Mutational analysis of a minibinder against a DUF4065 domain-containing protein

The target is a bacterial DUF4065 domain-containing protein.

Target sequence: MANVITVATYALHKLGCTSTMKLQKVVFYSQAYHLVEHQEPLFEEEIQAWINGPVVSELFQTHKGQFVIDDSYLDERCPEAEQELTDEERASIDHVVNILNNFTGVQLSELTHNEDPWQQARGNCAPNIHSKAPISRDSIYGYYSSPQCSNPVFASK

Starting binder sequence: MELSEEERRELRAFVRRLARRAREIVDEFRREQGASPAEAEAAGEYLLLLFQQLRPVLLPRMSADEFEEYLLDAFRARLAEQARRRRRRQ

Every structure and every effect on binding described here comes from computation rather than experiment.

In trial 1, the predicted effect of Ala19→Asn + Glu45→Val on binding is favorable, and the variant becomes the running best. In the binder's first helix, Ala19 only grazes the target, whereas Asn19 hydrogen-bonds to target Gln66 and the backbone of Phe67 and Val68. In the second helix, Val45 gives up the glutamate's hydrogen bonds to target Ser19 and Gly105 but still rests against Met21, Gly105 and Val106. An amide suits exposed backbone and valine suits nonpolar neighbors, so either mutation could be responsible.

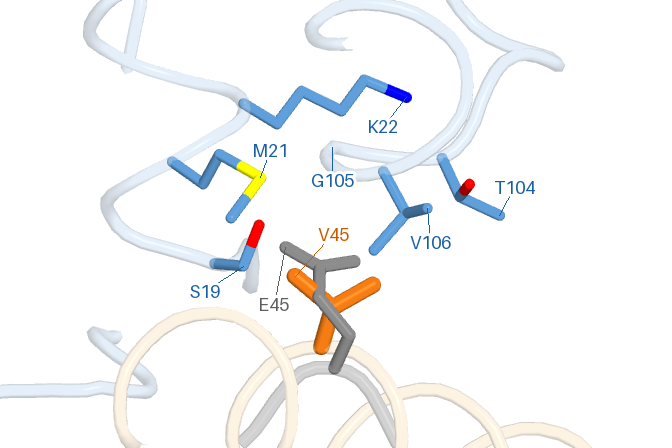
Glu45→Val near target Ser19, Met21, Gly105 and Val106, with the old side chain in gray, the new one in orange and target residues in blue. The close-ups each come from a single predicted structure, whose polar contacts are dashed; the text counts only contacts that most of the models share.

In trial 2, the Asn19→His + Ala22→Lys + Val45→Arg variant is predicted to bind far less avidly than the running best. No reliable pose emerges, so its contacts are unknown. All three mutations enlarge interface residues, and crowding is plausible, particularly where long, charged side chains replace those facing target Phe67 and Met21.

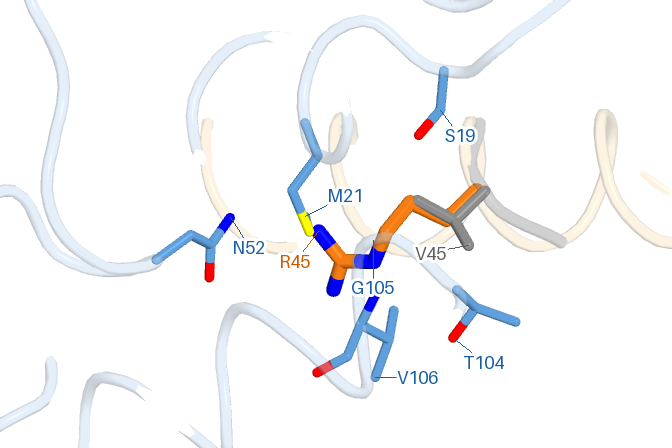
Val45→Arg, overlaid on the earlier design's pose, near target Ser19, Met21 and Val106.

In trial 3, with Val26→Ile + Leu48→Gly + Leu49→Asp, modelled binding appears enhanced, and all three mutations are carried forward. Ile26 lies against target Phe67 as the valine did, while Gly48 surrenders most of the leucine's contact with target Thr18, Ser19 and Val68. Leu49 had no stable partner, but Asp49 hydrogen-bonds to target Thr104 and the backbone of Gly105 and Val106. The pose shifts, and binder Arg23 now bonds to the backbone of target Gly65. Removing bulk at position 48 may let the helix settle where the carboxylate can reach these donors, although no mutation is tested alone.

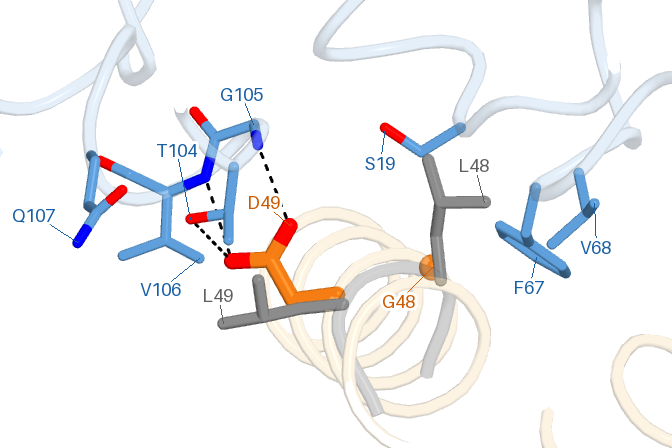
Leu49→Asp and Leu48→Gly, with the old binder overlaid on the new pose, near target Ser19, Val68, Thr104, Gly105 and Val106.

In trial 4, benchmarked against the running best, the Ala22→Pro + Glu41→Asp variant ranks far lower for predicted binding. Pro22 still touches target Phe67, but binder Ile26 loses that ring and Arg23 loses its packing on target Gly65. Asp41 forfeits only a faint contact with target Asn52. Proline lacks the amide hydrogen that a helix needs, so distortion of the first helix is a reasonable inference.

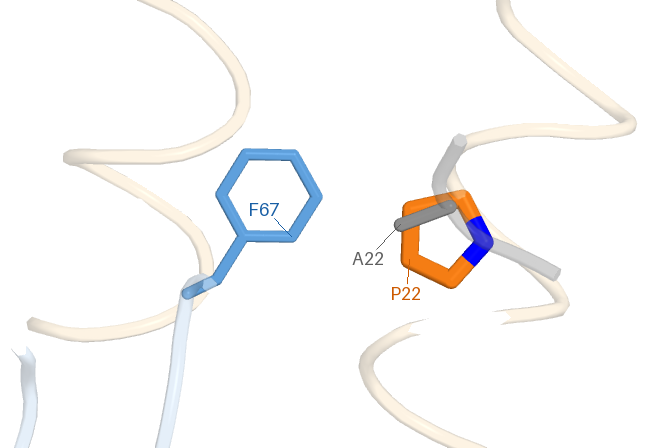
Ala22→Pro beside target Phe67.

In trial 5, Gln52→Asp should, in silico, greatly raise affinity for the target, and it joins the running best. The glutamine, in the second helix, merely brushes target Thr18, Ser19 and Lys22. Asp52 hydrogen-bonds to the side chain of Ser19 and the backbone of Ser19 and Gly105, and nestles against Lys22 and Thr104. Binder Arg55 also gains a bond to the backbone of target Cys17, though Asp49 lets go of Gly105. This single mutation suggests that a short carboxylate fits a pocket of hydrogen-bond donors with a positive lysine nearby.

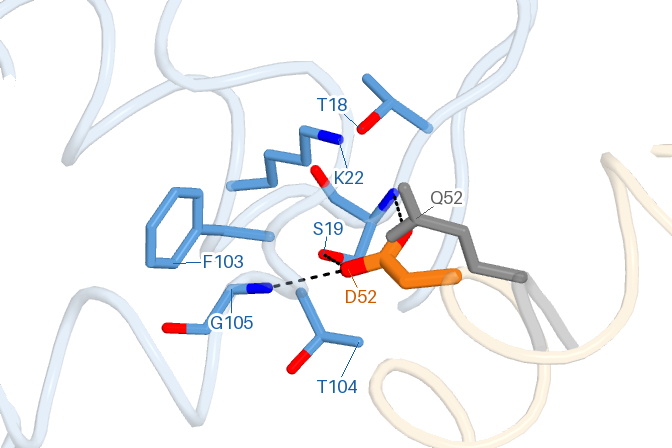
Gln52→Asp among target Ser19, Lys22, Thr104 and Gly105.

In trial 6, the predicted effect of Glu5→Pro + Ala74→Met on binding is essentially null, and neither is kept. These positions, in the first and third helices, have no lasting target contact before or after. Proline is probably tolerated here because the start of a helix has little need of the amide hydrogen.

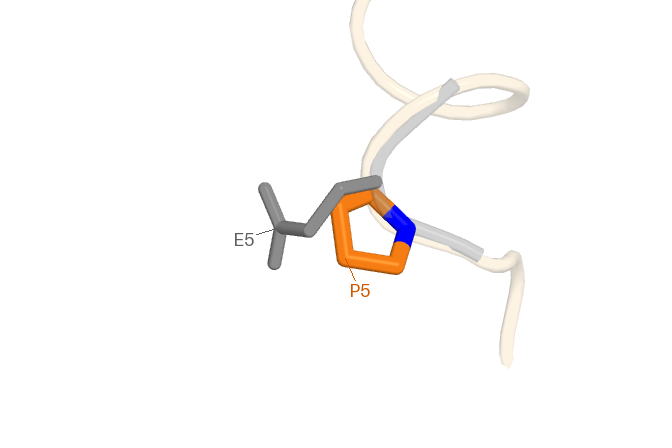
Glu5→Pro, with no target residue close enough to be drawn.

In trial 7, the Arg8→Gly + Gly44→His variant is expected to bind less avidly than the running best. Gly8 abandons the arginine's salt bridge to target Asp71, although binder Arg12 takes up that partner. In the second helix, where glycine scarcely meets target Phe67, His44 presses on the ring and bonds to the backbone of Gln66. The added contacts bring no net benefit, perhaps because the space is too narrow, but the lost arginine may also contribute.

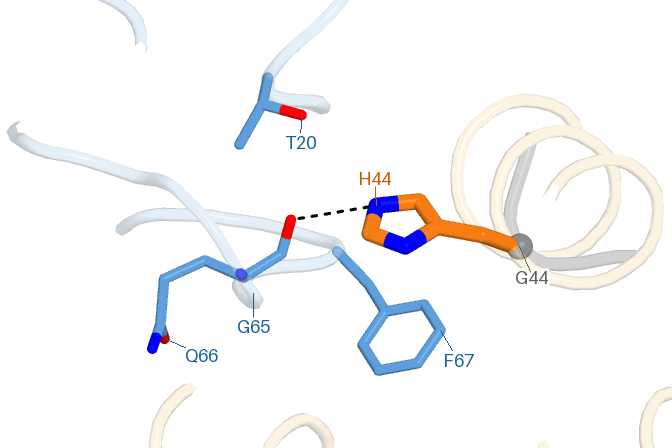
Gly44→His near target Gln66 and Phe67.

In trial 8, in the presence of Ala22→Pro + Gln53→Asn, computed binding appears greatly diminished. Pro22 keeps contact with target Phe67, and Asn53 lies against target Thr104 as the glutamine did, so the contacts explain little. A second large decline with Pro22 strengthens the suspicion of helix strain without isolating it.

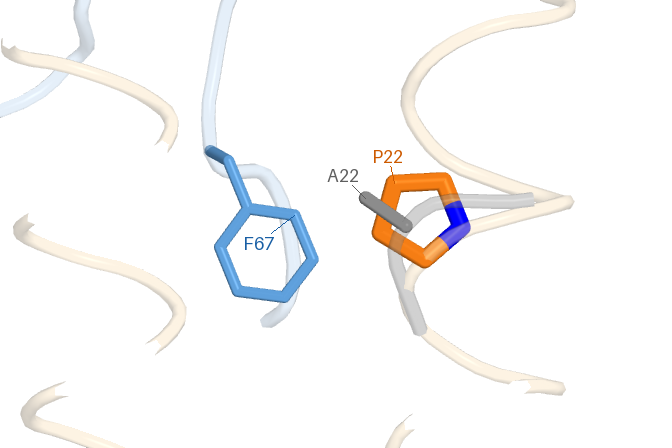
Ala22→Pro next to target Phe67.

In trial 9, set against the running best, the Asn19→Tyr + Phe51→Val variant ranks far lower for predicted binding. Tyr19 still touches target Gln66 but makes none of the asparagine's hydrogen bonds. Val51 retains target Val68 yet no longer reaches Cys17 and Thr18, and binder Ala22 and Leu47 come away from Phe67. A polar anchor and an aromatic contact disappear together, and either loss could matter.

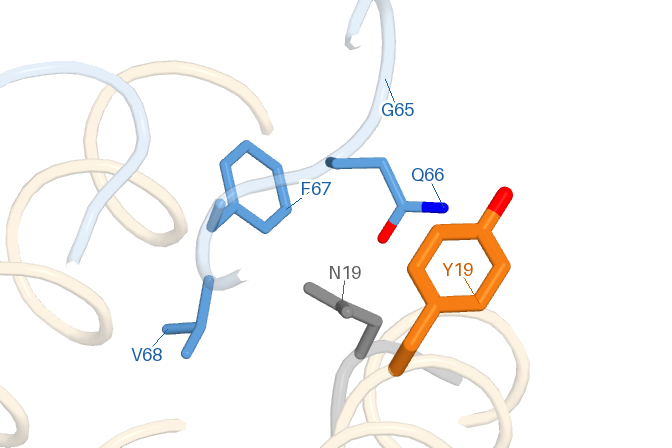
Asn19→Tyr near target Gln66, Phe67 and Val68.

In trial 10, Phe51→Trp + Asp52→Glu + Arg55→Phe should, in silico, sharply lower affinity. Trp51 keeps target Cys17 and Val68 but loses Thr18, and Phe55 cannot replace the arginine's hydrogen bond to the Cys17 backbone. Glu52 reproduces the aspartate's contacts, although its extra methylene might strain the fit. The penalty cannot be assigned to any one mutation.

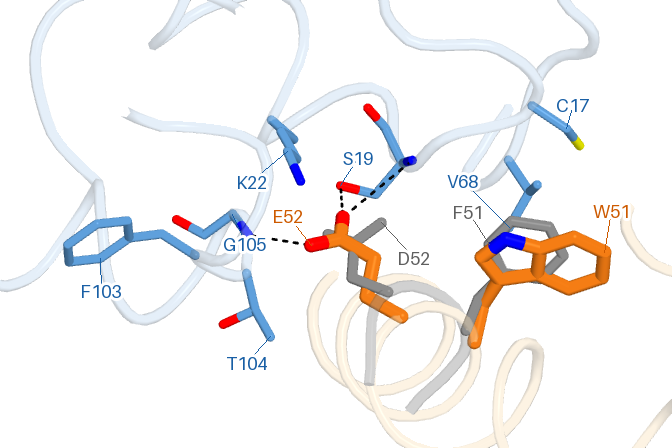
Asp52→Glu and Phe51→Trp near target Cys17, Ser19, Lys22, Val68 and Gly105.

In trial 11, the computed effect of Pro56→Lys on binding is negligible, and it is not adopted. The proline has no stable target contact, while Lys56 hydrogen-bonds to the side chain and backbone of target Asn101. Such peripheral bonds, made by a flexible side chain in competition with water, may be worth little.

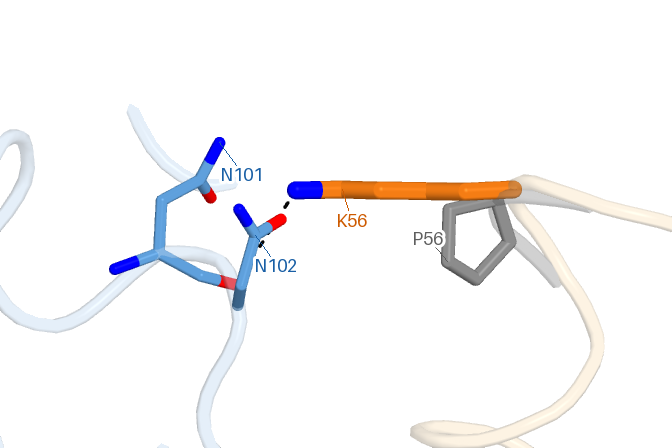
Pro56→Lys near target Asn101 and Asn102.

In trial 12, the Ala22→Gly variant is predicted to bind about as well as the running best, which remains unchanged. Removing the methyl group leaves only a glancing contact with target Phe67. That packing thus seems dispensable, and the declines with lysine or proline, if they arise here, more likely reflect bulk, charge or backbone distortion.

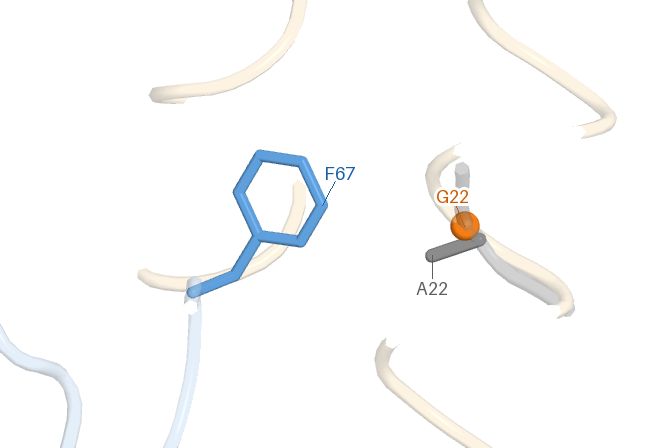
Ala22→Gly beside target Phe67.

In trial 13, with Ser36→Thr, modelled binding appears unaffected, and serine is retained. Neither residue engages the target from this binder loop. Elsewhere, binder Arg12 replaces Arg8 as the partner of target Asp71, suggesting that this salt bridge can be made in more than one way.

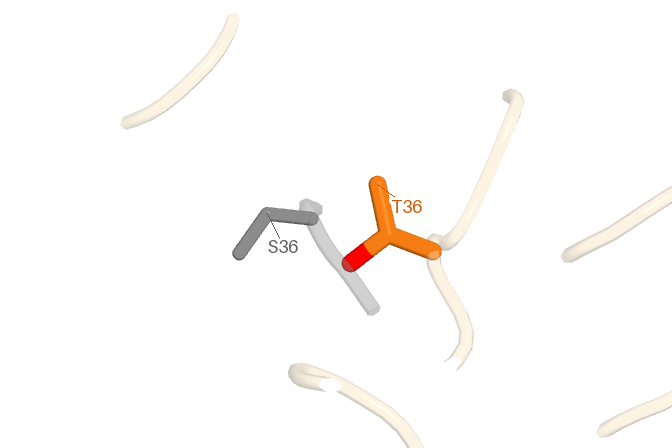
Ser36→Thr, with no target residue near enough to be drawn.

In trial 14, compared with the running best, the Arg8→Ala + Val15→Leu + Leu47→Ile variant ranks lower for predicted binding. Ala8 cannot pair with target Asp71, and no other binder residue takes over. Leu15 trades target Val68 for Cys17 while keeping Ile69 and Asp70, and Ile47 stays against Phe67. The missing salt bridge is a plausible cause, but so is the altered packing.

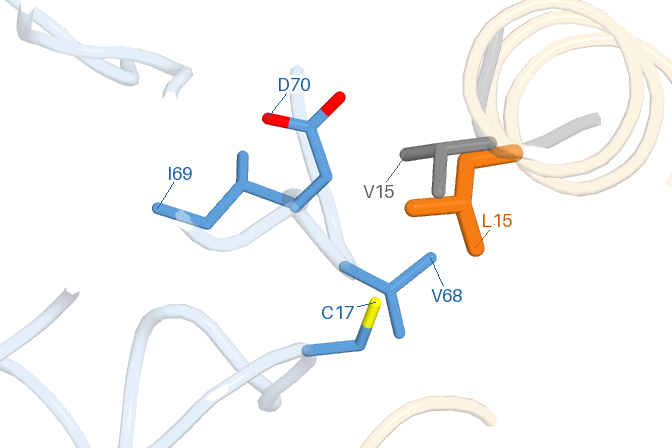
Val15→Leu among target Cys17, Val68, Ile69 and Asp70.

In trial 15, Gly44→Val should, in silico, markedly lower affinity. Valine packs against target Phe67, which glycine only skims, and binder Leu11 loses contact with target Asp70. Because this mutation stands alone, it implicates position 44 directly. Together with the histidine variant, it suggests that added bulk here hinders close approach to the ring.

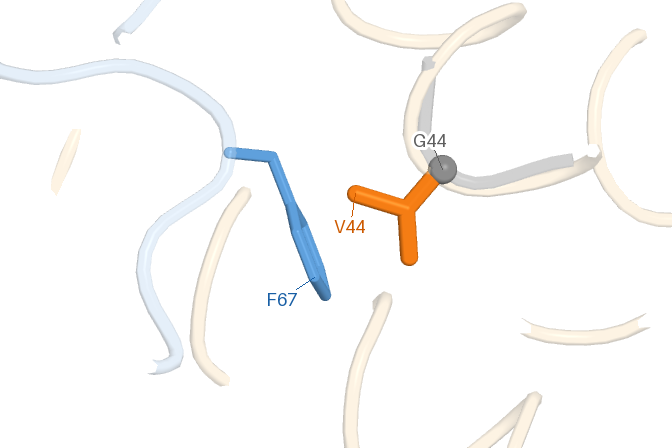
Gly44→Val beside target Phe67.

In trial 16, the predicted effect of Ala64→Pro on binding is about null, and it is left out. Neither residue at this third-helix position makes a lasting target contact, consistent with the unchanged outcome.

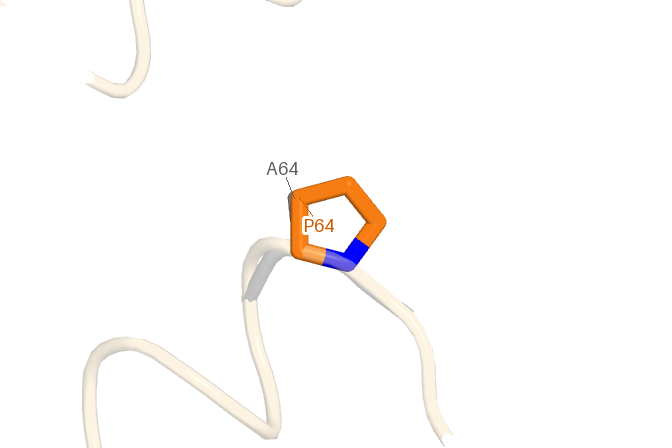
Ala64→Pro, with no target residue within drawing range.

The best design overall is that of trial 5, carrying Ala19→Asn + Val26→Ile + Glu45→Val + Leu48→Gly + Leu49→Asp + Gln52→Asp. Its modelled interface is confident, and it is predicted to bind far better than the starting design.

Final binder sequence: MELSEEERRELRAFVRRLNRRAREIIDEFRREQGASPAEAEAAGVYLGDLFDQLRPVLLPRMSADEFEEYLLDAFRARLAEQARRRRRRQ

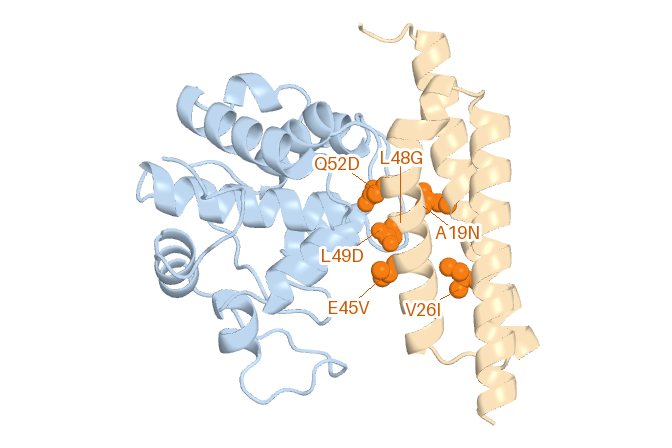
The final complex, with the target in pale blue, the binder in pale orange and side chains that differ from the start as orange spheres.

The predictions favor short polar side chains that reach the target's backbone. The clearest case is binder Asp52, set between target Ser19, Lys22 and Gly105. Asn19 against the target's Gln66–Val68 loop and Asp49 against Thr104 follow the same principle, though each arrived with other mutations. Around these anchors, the favored design has nonpolar residues of matched size: Ile26 and Leu47 on target Phe67, Val15 on Val68 and Ile69, Phe51 on Cys17 and Val68, and Val45 on Met21. Binder Arg23 and Arg55 bond to the target backbone, and an arginine at position 8 or 12 complements target Asp71.

The predictions also favor keeping glycine at binder position 44 and a small residue at 22, and they accommodate glycine at 48. They argue most directly against bulk at 44 and, from combined mutations, against proline at 22, rings at 19 and resizing Phe51. The tested changes away from the interface bring no predicted gain, and neither do extra hydrogen bonds at its edge.